The starting design is an antibody Fv set against a bacterial polymerase beta nucleotidyltransferase domain-containing protein.

Target sequence: MNALIKEKVGLFLERLSDNGITPEKAYIFGSYAKGIENRLSDIDIAIISSGLSNDRFKERIRLMKIAYSVDSRIEPVPFNSATFVEEDPLVWEILTTGMLL

Starting design: VH: QVQLQQSGAELVRPGTSVKVSCKASGYDFTHHAIEWIKQRPGQGLEWIGVIDLWFDSINYNEKFRVKATLTADKSSSTAYMQLSSLTSDDSAVYFCARFPLNYWGQGTLVTVSA VL: DIVMTQAAPSVPVTPGESVSISCRSSKSLVGSSGRSSLFWFLQRPGQSPQVLIYRASIRASGVPDRFSGSGSGTAFTLRISRVEAEDVGVYYCMQSFSDPLTFGSGTRLEIK

Predicted starting complex, target first:
């Protein structure tokens, strides 16, 4: 994982906390976790917090607006802690190929 | 508020060089990338390249790799584009914009005239 | 390079009516998120382009809700409801899926 990418993601996590969204866990997944990215590839970040509501559409938009202020390549995927379960195929991918932050 | 202020219009002769500046304010210049876009009169938009101040990287559209040189001065929060060996085909308005093109400079008209 | 095609060079409209502007890409723009890396811009006469829509369907800050983007993959539409005089200008689509960034040729919105 490129150290500059980790620093950029760290800035995003700080901005989430500044906006009242405290991540309990976070993962980088997708092309950046697999090492197959290019400069325009999405930086896929799972954000797990009990403070995220069940309205996943609204929460994703809220997170994307914060991410846009840091780096528009950041693609946040919100999970309420209760919904971050292996039965979800996306969660399985995150747990098996992702990088815990 | 984010602003990108470009240098003024240039009237130059063929075969010379010109350097356009783009001064950023209202944000941390070193956390973002600056894109450069060409627009010939009455025509569409062409991407020239990007200089990323966070990753310290430059990527060019191959069509412009020899024509344009992108640089920046972090201490003055200013990006630059130099165009070399100017011809009439280089007459255009040149924009700088912050990636992902949500903030644009006002444009710099470059006119190459014999 | 990904070719962006806007087949209509101009679209006439009567104020208050709705209009749609089409854009096609030569390659799928779908990223790992399932969203398409597509922008819509408006360039008013004598002005710099301004972003209206990013990721095919998300309105930029300050853009009225009468602008909406739809489509995915290779085919995209910008819809403008209740067209106003200030909407006159050239509309460009742009892909940000891969370098070089490429724009459509533009569609001019004209009041008839």
């Amino acid at each position: 994982m490129n150290a500059l990418i980790k620093e950029k993601v760290g800035l995003f996590l700080e901005r989430l906390s500044d906006n009242g969204i405290t991540p309990e866990k976070a993962y980088i997944f997708g092309s950046y976790a697999k090492g197959i990215e290019n400069r325009l590839s999405d930086i896929d970040i799972a954000i797990i917090s009990s403070g995220l509501s069940n309205d996943r559409f609204k929460e994703r938009i809220r997170l994307m607006k914060i991410a846009y202020s840091v780096d528009s390549r950041i693609e946040p995927v919100p999970f309420n802690s209760a919904t971050f379960v292996e039965e979800d195929p996306l969660v399985w991918e995150i747990l098996t190929t992702g990088m815990l932050l | 508020q984010v602003q990108l202020q470009q240098s003024g219009a240039e009237l130059v002769r063929p075969g010379t060089s010109v350097k356009v500046s783009c001064k950023a304010s209202g944000y941390d210049f070193t956390h973002h990338a600056i894109e450069w876009i060409k627009q010939r009169p009455g025509q569409g938009l062409e991407w020239i390249g990007v200089i990323d101040l966070w990753f310290d990287s430059i990527n060019y559209n191959e069509k412009f790799r020899v024509k344009a040189t992108l640089t920046a001065d972090k201490s003055s929060s200013t990006a630059y584009m130099q165009l070399s060996s100017l011809t009439s085909d280089d007459s255009a308005v040149y924009f700088c914009a912050r990636f992902p093109l949500n903030y644009w400079g006002q444009g710099t008209l470059v006119t190459v005239s014999a | 390079d990904i070719v962006m095609t806007q087949a209509a060079p101009s679209v006439p409209v009567t104020p208050g009516e709705s209009v749609s502007i089409s854009c096609r890409s030569s390659k799928s723009l779908v990223g790992s998120s399932g969203r398409s890396s597509l922008f819509w811009f408006l360039q008013r006469p004598g002005q710099s382009p301004q972003v209206l829509i990013y990721r095919a369907s998300i309105r930029a800050s300050g853009v009225p809700d009468r602008f909406s983007g739809s489509g995915s993959g290779t085919a995209f539409t910008l819809r403008i409801s209740r067209v106003e005089a200030e909407d006159v200008g050239v509309y460009y689509c742009m892909q940000s899926f891969s370098d070089p960034l490429t724009f459509g040729s533009g569609t001019r919105l004209e009041i008839k």

Numbering runs sequentially along each chain. Heavy-chain W54 and F55 rest on the target helix around L4, while heavy-chain E35 and light-chain D99 form salt bridges with target R39. Light-chain R55 pairs with target D42 and E75, and light-chain Y54 lies against target Y68. Every structure here is computed, and every verdict on binding comes from a predicted score rather than a measurement.

## Step 1: Light-chain 33 and 55

Q: What happens with light-chain S to A at position 33 and R to Q at position 55?

A: The pair underperforms in silico and is dropped. S33 hydrogen-bonded to target D42, and R55 bridged target D42 and E75. Neither replacement can supply those same interactions, though the new model is too uncertain to show where they sit.

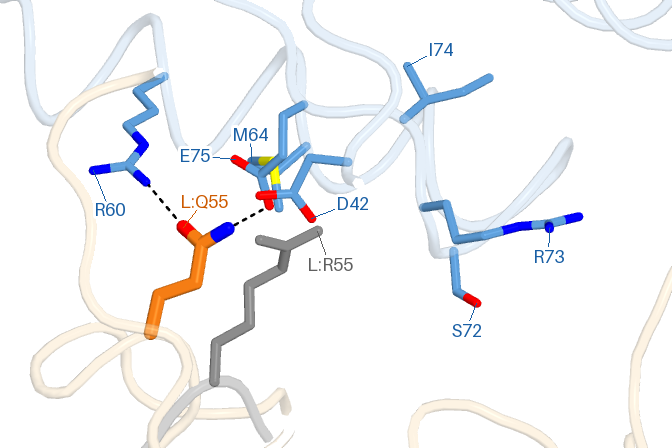
Light-chain R55Q near target D42 and E75, with the old side chain gray, the new one orange and target residues blue. Here and below, any dashes link polar atoms that lie close in one sampled model; the text counts only contacts that most of the models share.

## Step 2: Light-chain 60

Q: How does light-chain A to L at position 60 fare?

A: It is expected to help, and is kept. Alanine had no stable contact, whereas leucine reaches target Y68. Extra nonpolar contact with that ring probably explains the gain.

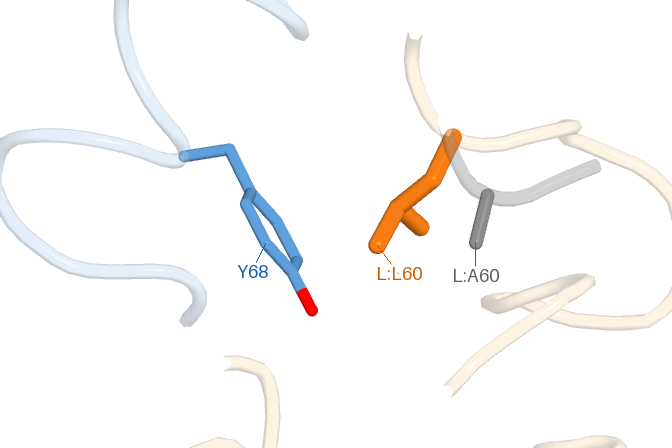
Light-chain A60L beside target Y68.

## Step 3: Light-chain 33 and 97

Q: What about light-chain S to Y at position 33 with F to N at position 97?

A: This pair is superior by the score and carries forward. In CDR-L1, Y33 gives up serine's hydrogen bonds to target D42, but lies against target F29, G30, D44 and L90 and hydrogen-bonds to E93. Position 97 only grazes target L40 either way, so tyrosine is the likelier cause.

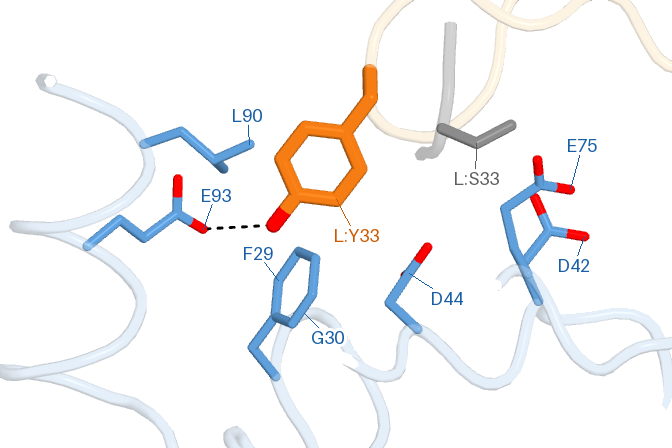
Light-chain S33Y among target F29, D44, L90 and E93.

## Step 4: Heavy-chain 59

Q: What does heavy-chain N to D at position 59 do?

A: It is expected to hurt, so asparagine stays. An acid near target R39 sounds attractive, but aspartate forms no salt bridge and loses most of asparagine's contact with it.

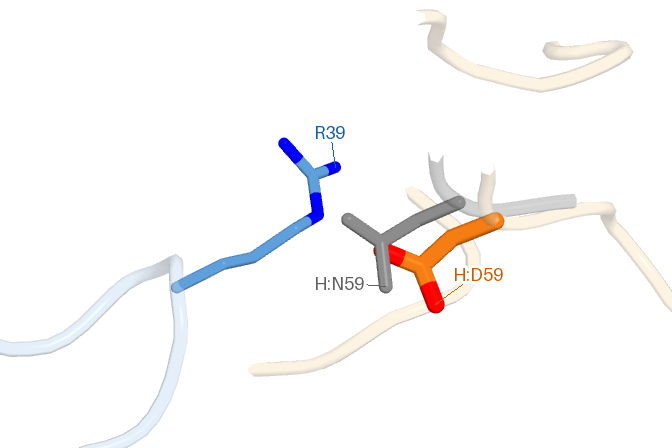
Heavy-chain N59D near target R39.

## Step 5: Three loop positions

Q: What follows heavy-chain N to G at position 102, plus light-chain G to K at position 31 and R to S at position 35?

A: The trio outperforms in silico and becomes the best design so far. K31 gains contact with target D42, and G102 brushes target Y68. S35 trades arginine's three salt bridges for a hydrogen bond to target E75, but removes a positive charge beside target R60. That relief may matter, although the whole pose also shifts.

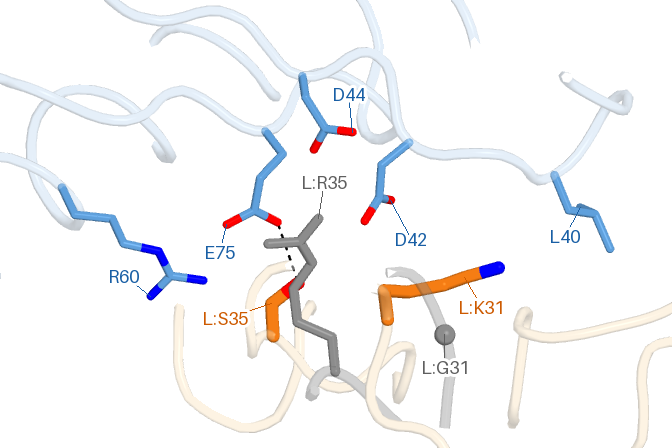
Light-chain R35S and G31K near target D42, R60 and E75.

## Step 6: Both 55s and light-chain 33

Q: How about heavy-chain F to W at position 55, with light-chain Y to V at position 33 and R to L at position 55?

A: The result is far inferior by the score and is discarded. W55 finds contacts around target R39, but V33 no longer reaches target L90 or E93, and L55 loses the salt bridges to target D42 and E75. Small or purely nonpolar side chains seem poorly matched to this acidic area.

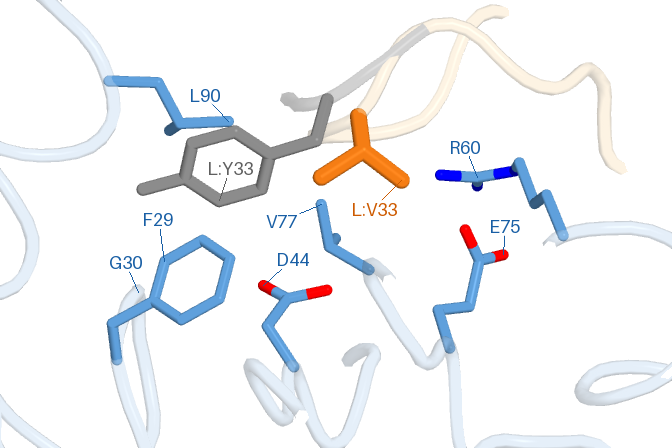
Light-chain Y33V near target F29, E75 and L90.

## Step 7: Light-chain 58 and 98

Q: What comes of light-chain I to F at position 58 and S to G at position 98?

A: They underperform in silico and are left behind. F58 keeps isoleucine's contacts with target I61 and M64 but loses K65, perhaps fitting this helix less well. Position 98 stays at the fringe of target L40.

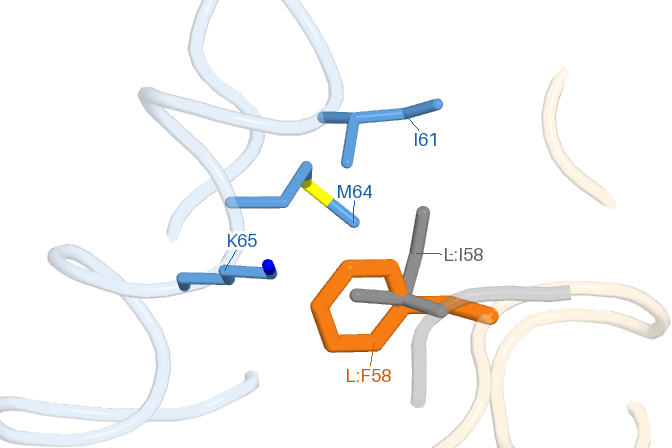
Light-chain I58F against target I61, M64 and K65.

## Step 8: Heavy-chain 31 and 102

Q: What if the heavy chain takes H to N at position 31 and G to F at position 102?

A: The score is about level, and neither is adopted. N31 loses histidine's hydrogen bond to target E7 and most contact with L4, while F102 settles against target Y68 and S72. Loss and gain may cancel.

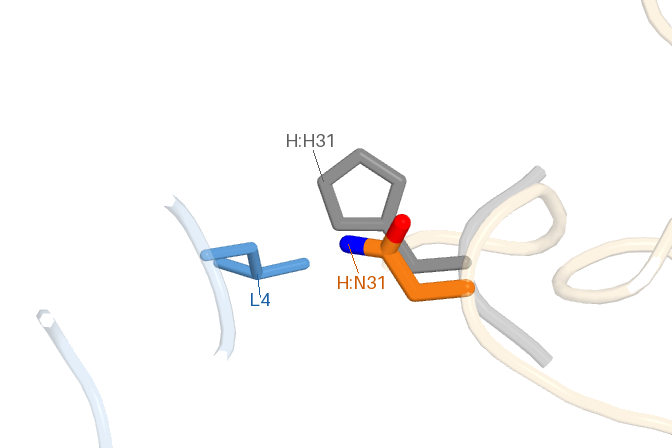
Heavy-chain H31N near target L4, with the old binder overlaid on the new pose.

## Step 9: Heavy-chain 55 and light-chain 30

Q: How do heavy-chain F to Y at position 55 and light-chain V to L at position 30 perform?

A: Together they are expected to help, and both stay. Tyrosine turns a glancing contact with target N2 into a hydrogen bond, plausibly through its added hydroxyl. Position 30 has no steady target contact before or after.

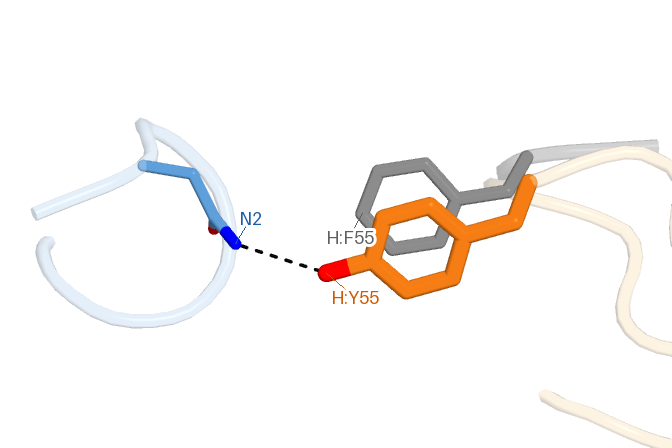
Heavy-chain F55Y beside target N2.

## Step 10: Light-chain 54 and 99

Q: What is the effect of light-chain Y to V at position 54 and D to L at position 99?

A: They underperform badly in silico and are set aside. Framework residue 54 still touches target Y68, but loses S72 and a hydrogen bond to the M64 backbone. L99 exchanges the salt bridge with target R39 for contact with L40. Either loss could be costly.

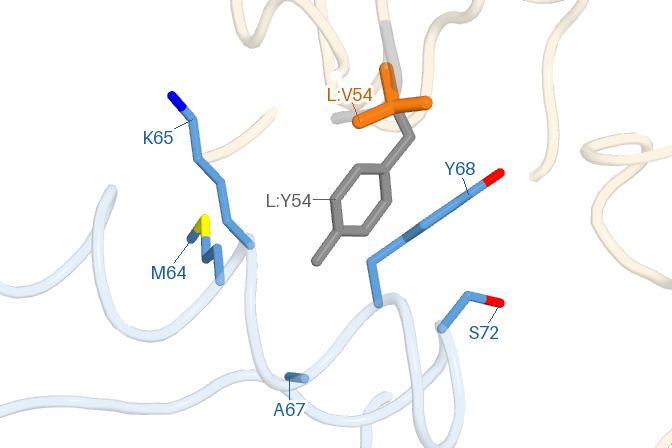
Light-chain Y54V near target M64, Y68 and S72.

## Step 11: Three aromatics

Q: What about heavy-chain V to F at position 50, with light-chain L to F at position 60 and S to Y at position 96?

A: These are expected to hurt considerably, and none is kept. The rings meet the same target residues as before: R39, Y68 and, faintly, L40. Heavy-chain H31 swaps one hydrogen bond for another, but the contacts do not explain so large a drop.

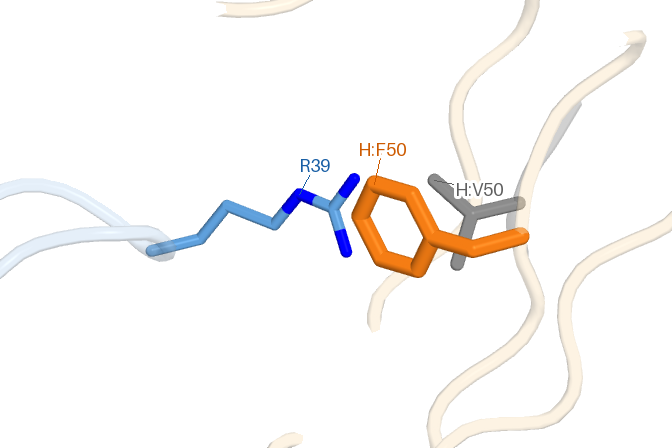
Heavy-chain V50F against target R39.

## Step 12: Light-chain 35, 54 and 60

Q: How does the light chain fare with S to N at position 35, Y to K at position 54 and L to I at position 60?

A: It is much inferior by the score, so all three revert. N35 preserves the hydrogen bond to target E75. However, K54 loses target M64 and S72, and I60 slips off target Y68, suggesting that this face needs closer cover.

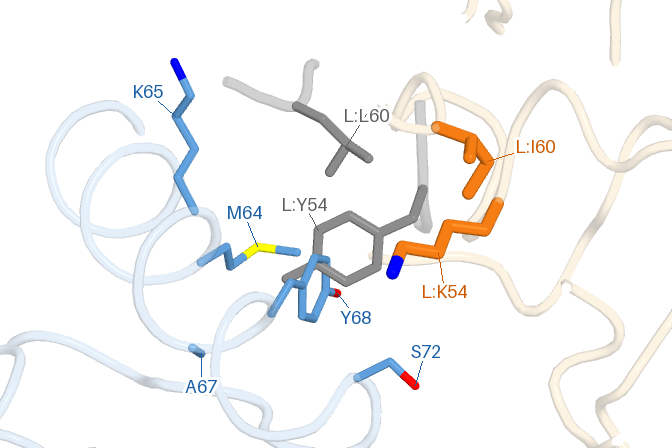
Light-chain Y54K and L60I near target M64, Y68 and S72.

## Step 13: Light-chain 31, 54 and 99

Q: What follows light-chain K to R at position 31, Y to F at position 54 and D to E at position 99?

A: Performance in silico is essentially unchanged, and the best design so far stands. R31 keeps the hydrogen bond to the target's L40 backbone and adds a salt bridge to D42. E99 still pairs with target R39. F54 loses its hydrogen bond but covers target M64, Y68 and S72, hinting that the ring matters more than the hydroxyl.

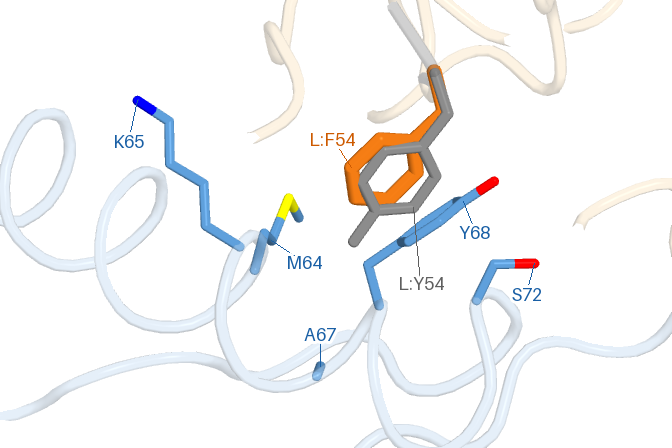
Light-chain Y54F against target M64, Y68 and S72.

## Step 14: Heavy-chain 50, light-chain 98 and 99

Q: What happens with heavy-chain V to Y at position 50, plus light-chain S to W at position 98 and D to Y at position 99?

A: The set is inferior by the score and goes no further. Y50 still touches target R39, and W98 scarcely meets target L40. Y99 contacts both, but replaces the R39 salt bridge with a hydrogen bond, which may be a poor trade.

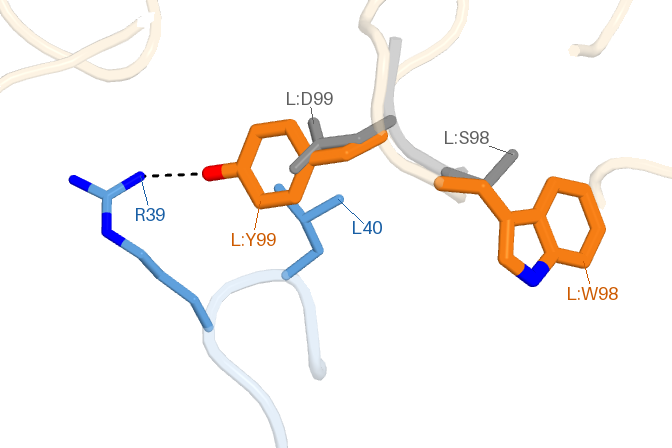
Light-chain D99Y and S98W near target R39 and L40.

## Step 15: CDR-H3 and light-chain 33

Q: How about heavy-chain F to T at position 99 and G to N at position 102, with light-chain Y to S at position 33?

A: This is expected to hurt greatly and is rejected. T99 loses phenylalanine's contacts with target R39, L40 and R73. S33 returns to target D42 and E75, abandoning tyrosine's broad patch. N102 gains contact with target Y68, apparently too little to offset two missing rings.

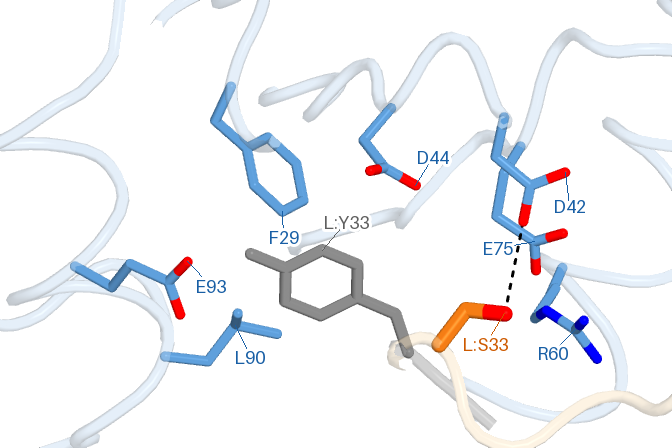
Light-chain Y33S near target F29, D42, E75 and E93.

## Step 16: Four positions

Q: What comes of heavy-chain H to Y at position 32, L to P at position 53 and S to E at position 57, plus light-chain S to I at position 96?

A: The combination outperforms in silico and is carried forward. Y32 rests on target K8, which histidine only skimmed, and hydrogen-bonds to the target's V70 backbone. I96 firms up a faint contact with target L40. P53 and E57 make no steady target contact, though indirect effects remain possible.

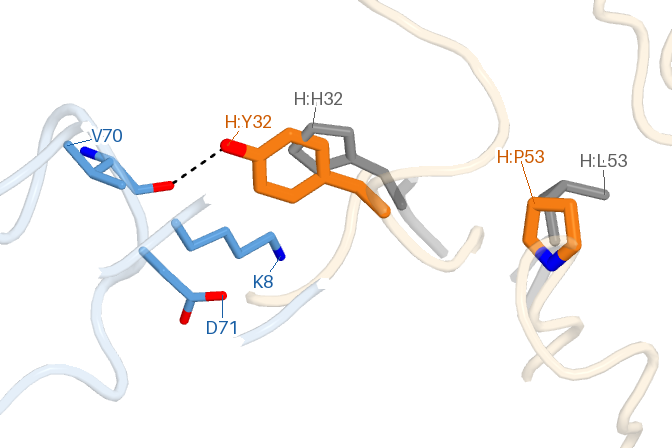
Heavy-chain H32Y and L53P, with target K8, V70 and D71.

## Step 17: Light-chain 31

Q: What does light-chain K to W at position 31 do?

A: It underperforms in silico, so lysine stays. Tryptophan still touches target D42, but the hydrogen bond to the target's L40 backbone disappears, as does light-chain I96's contact with L40. A flexible, positive side chain probably suits this loop better.

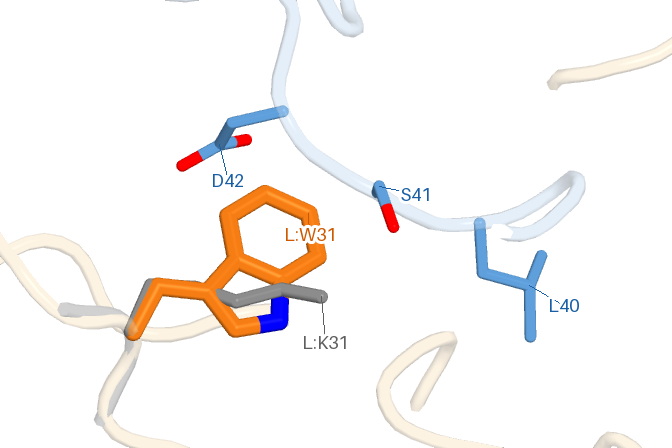
Light-chain K31W near target L40, S41 and D42.

## What this target wants

The design from step 16 is the overall best, far superior to the start by the score and with a confidently predicted interface.

Final design: VH: QVQLQQSGAELVRPGTSVKVSCKASGYDFTHYAIEWIKQRPGQGLEWIGVIDPWYDEINYNEKFRVKATLTADKSSSTAYMQLSSLTSDDSAVYFCARFPLGYWGQGTLVTVSA VL: DIVMTQAAPSVPVTPGESVSISCRSSKSLLKSYGSSSLFWFLQRPGQSPQVLIYRASIRLSGVPDRFSGSGSGTAFTLRISRVEAEDVGVYYCMQINSDPLTFGSGTRLEIK

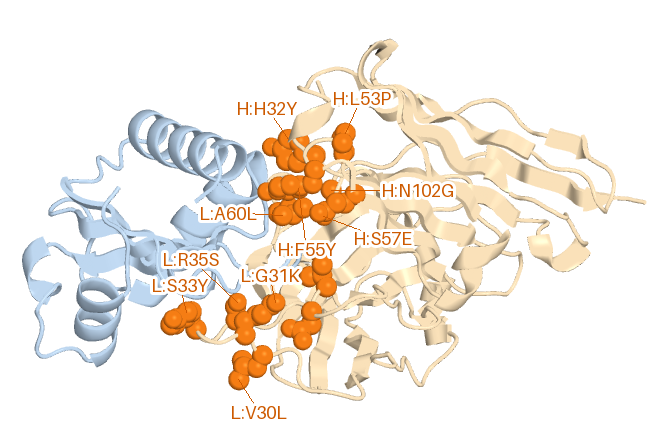
The final complex, with the target pale blue, the binder pale orange and side chains that differ from the start as orange spheres.

Most substitutions came in groups, so individual credit is tentative. On the light chain, the predictions favor tyrosine at 33 to span target F29, L90 and E93, and arginine at 55 for target D42 and E75. They also favor a basic residue at 31, serine at 35 and an acid at 99 facing target R39. Along the target's I61 to Y68 helix, they prefer an aromatic ring at light-chain 54, isoleucine at 58 and leucine at 60, with another isoleucine at 96 for target L40.

On the heavy chain, the predictions favor phenylalanine at 99 against target R39, L40 and R73, with tyrosines at 32 and 55 reaching target K8 and N2. They argue against shrinking the well-seated rings, neutralizing light-chain 55 or 99, placing aspartate at heavy-chain 59, or adding bulk that finds no new partner.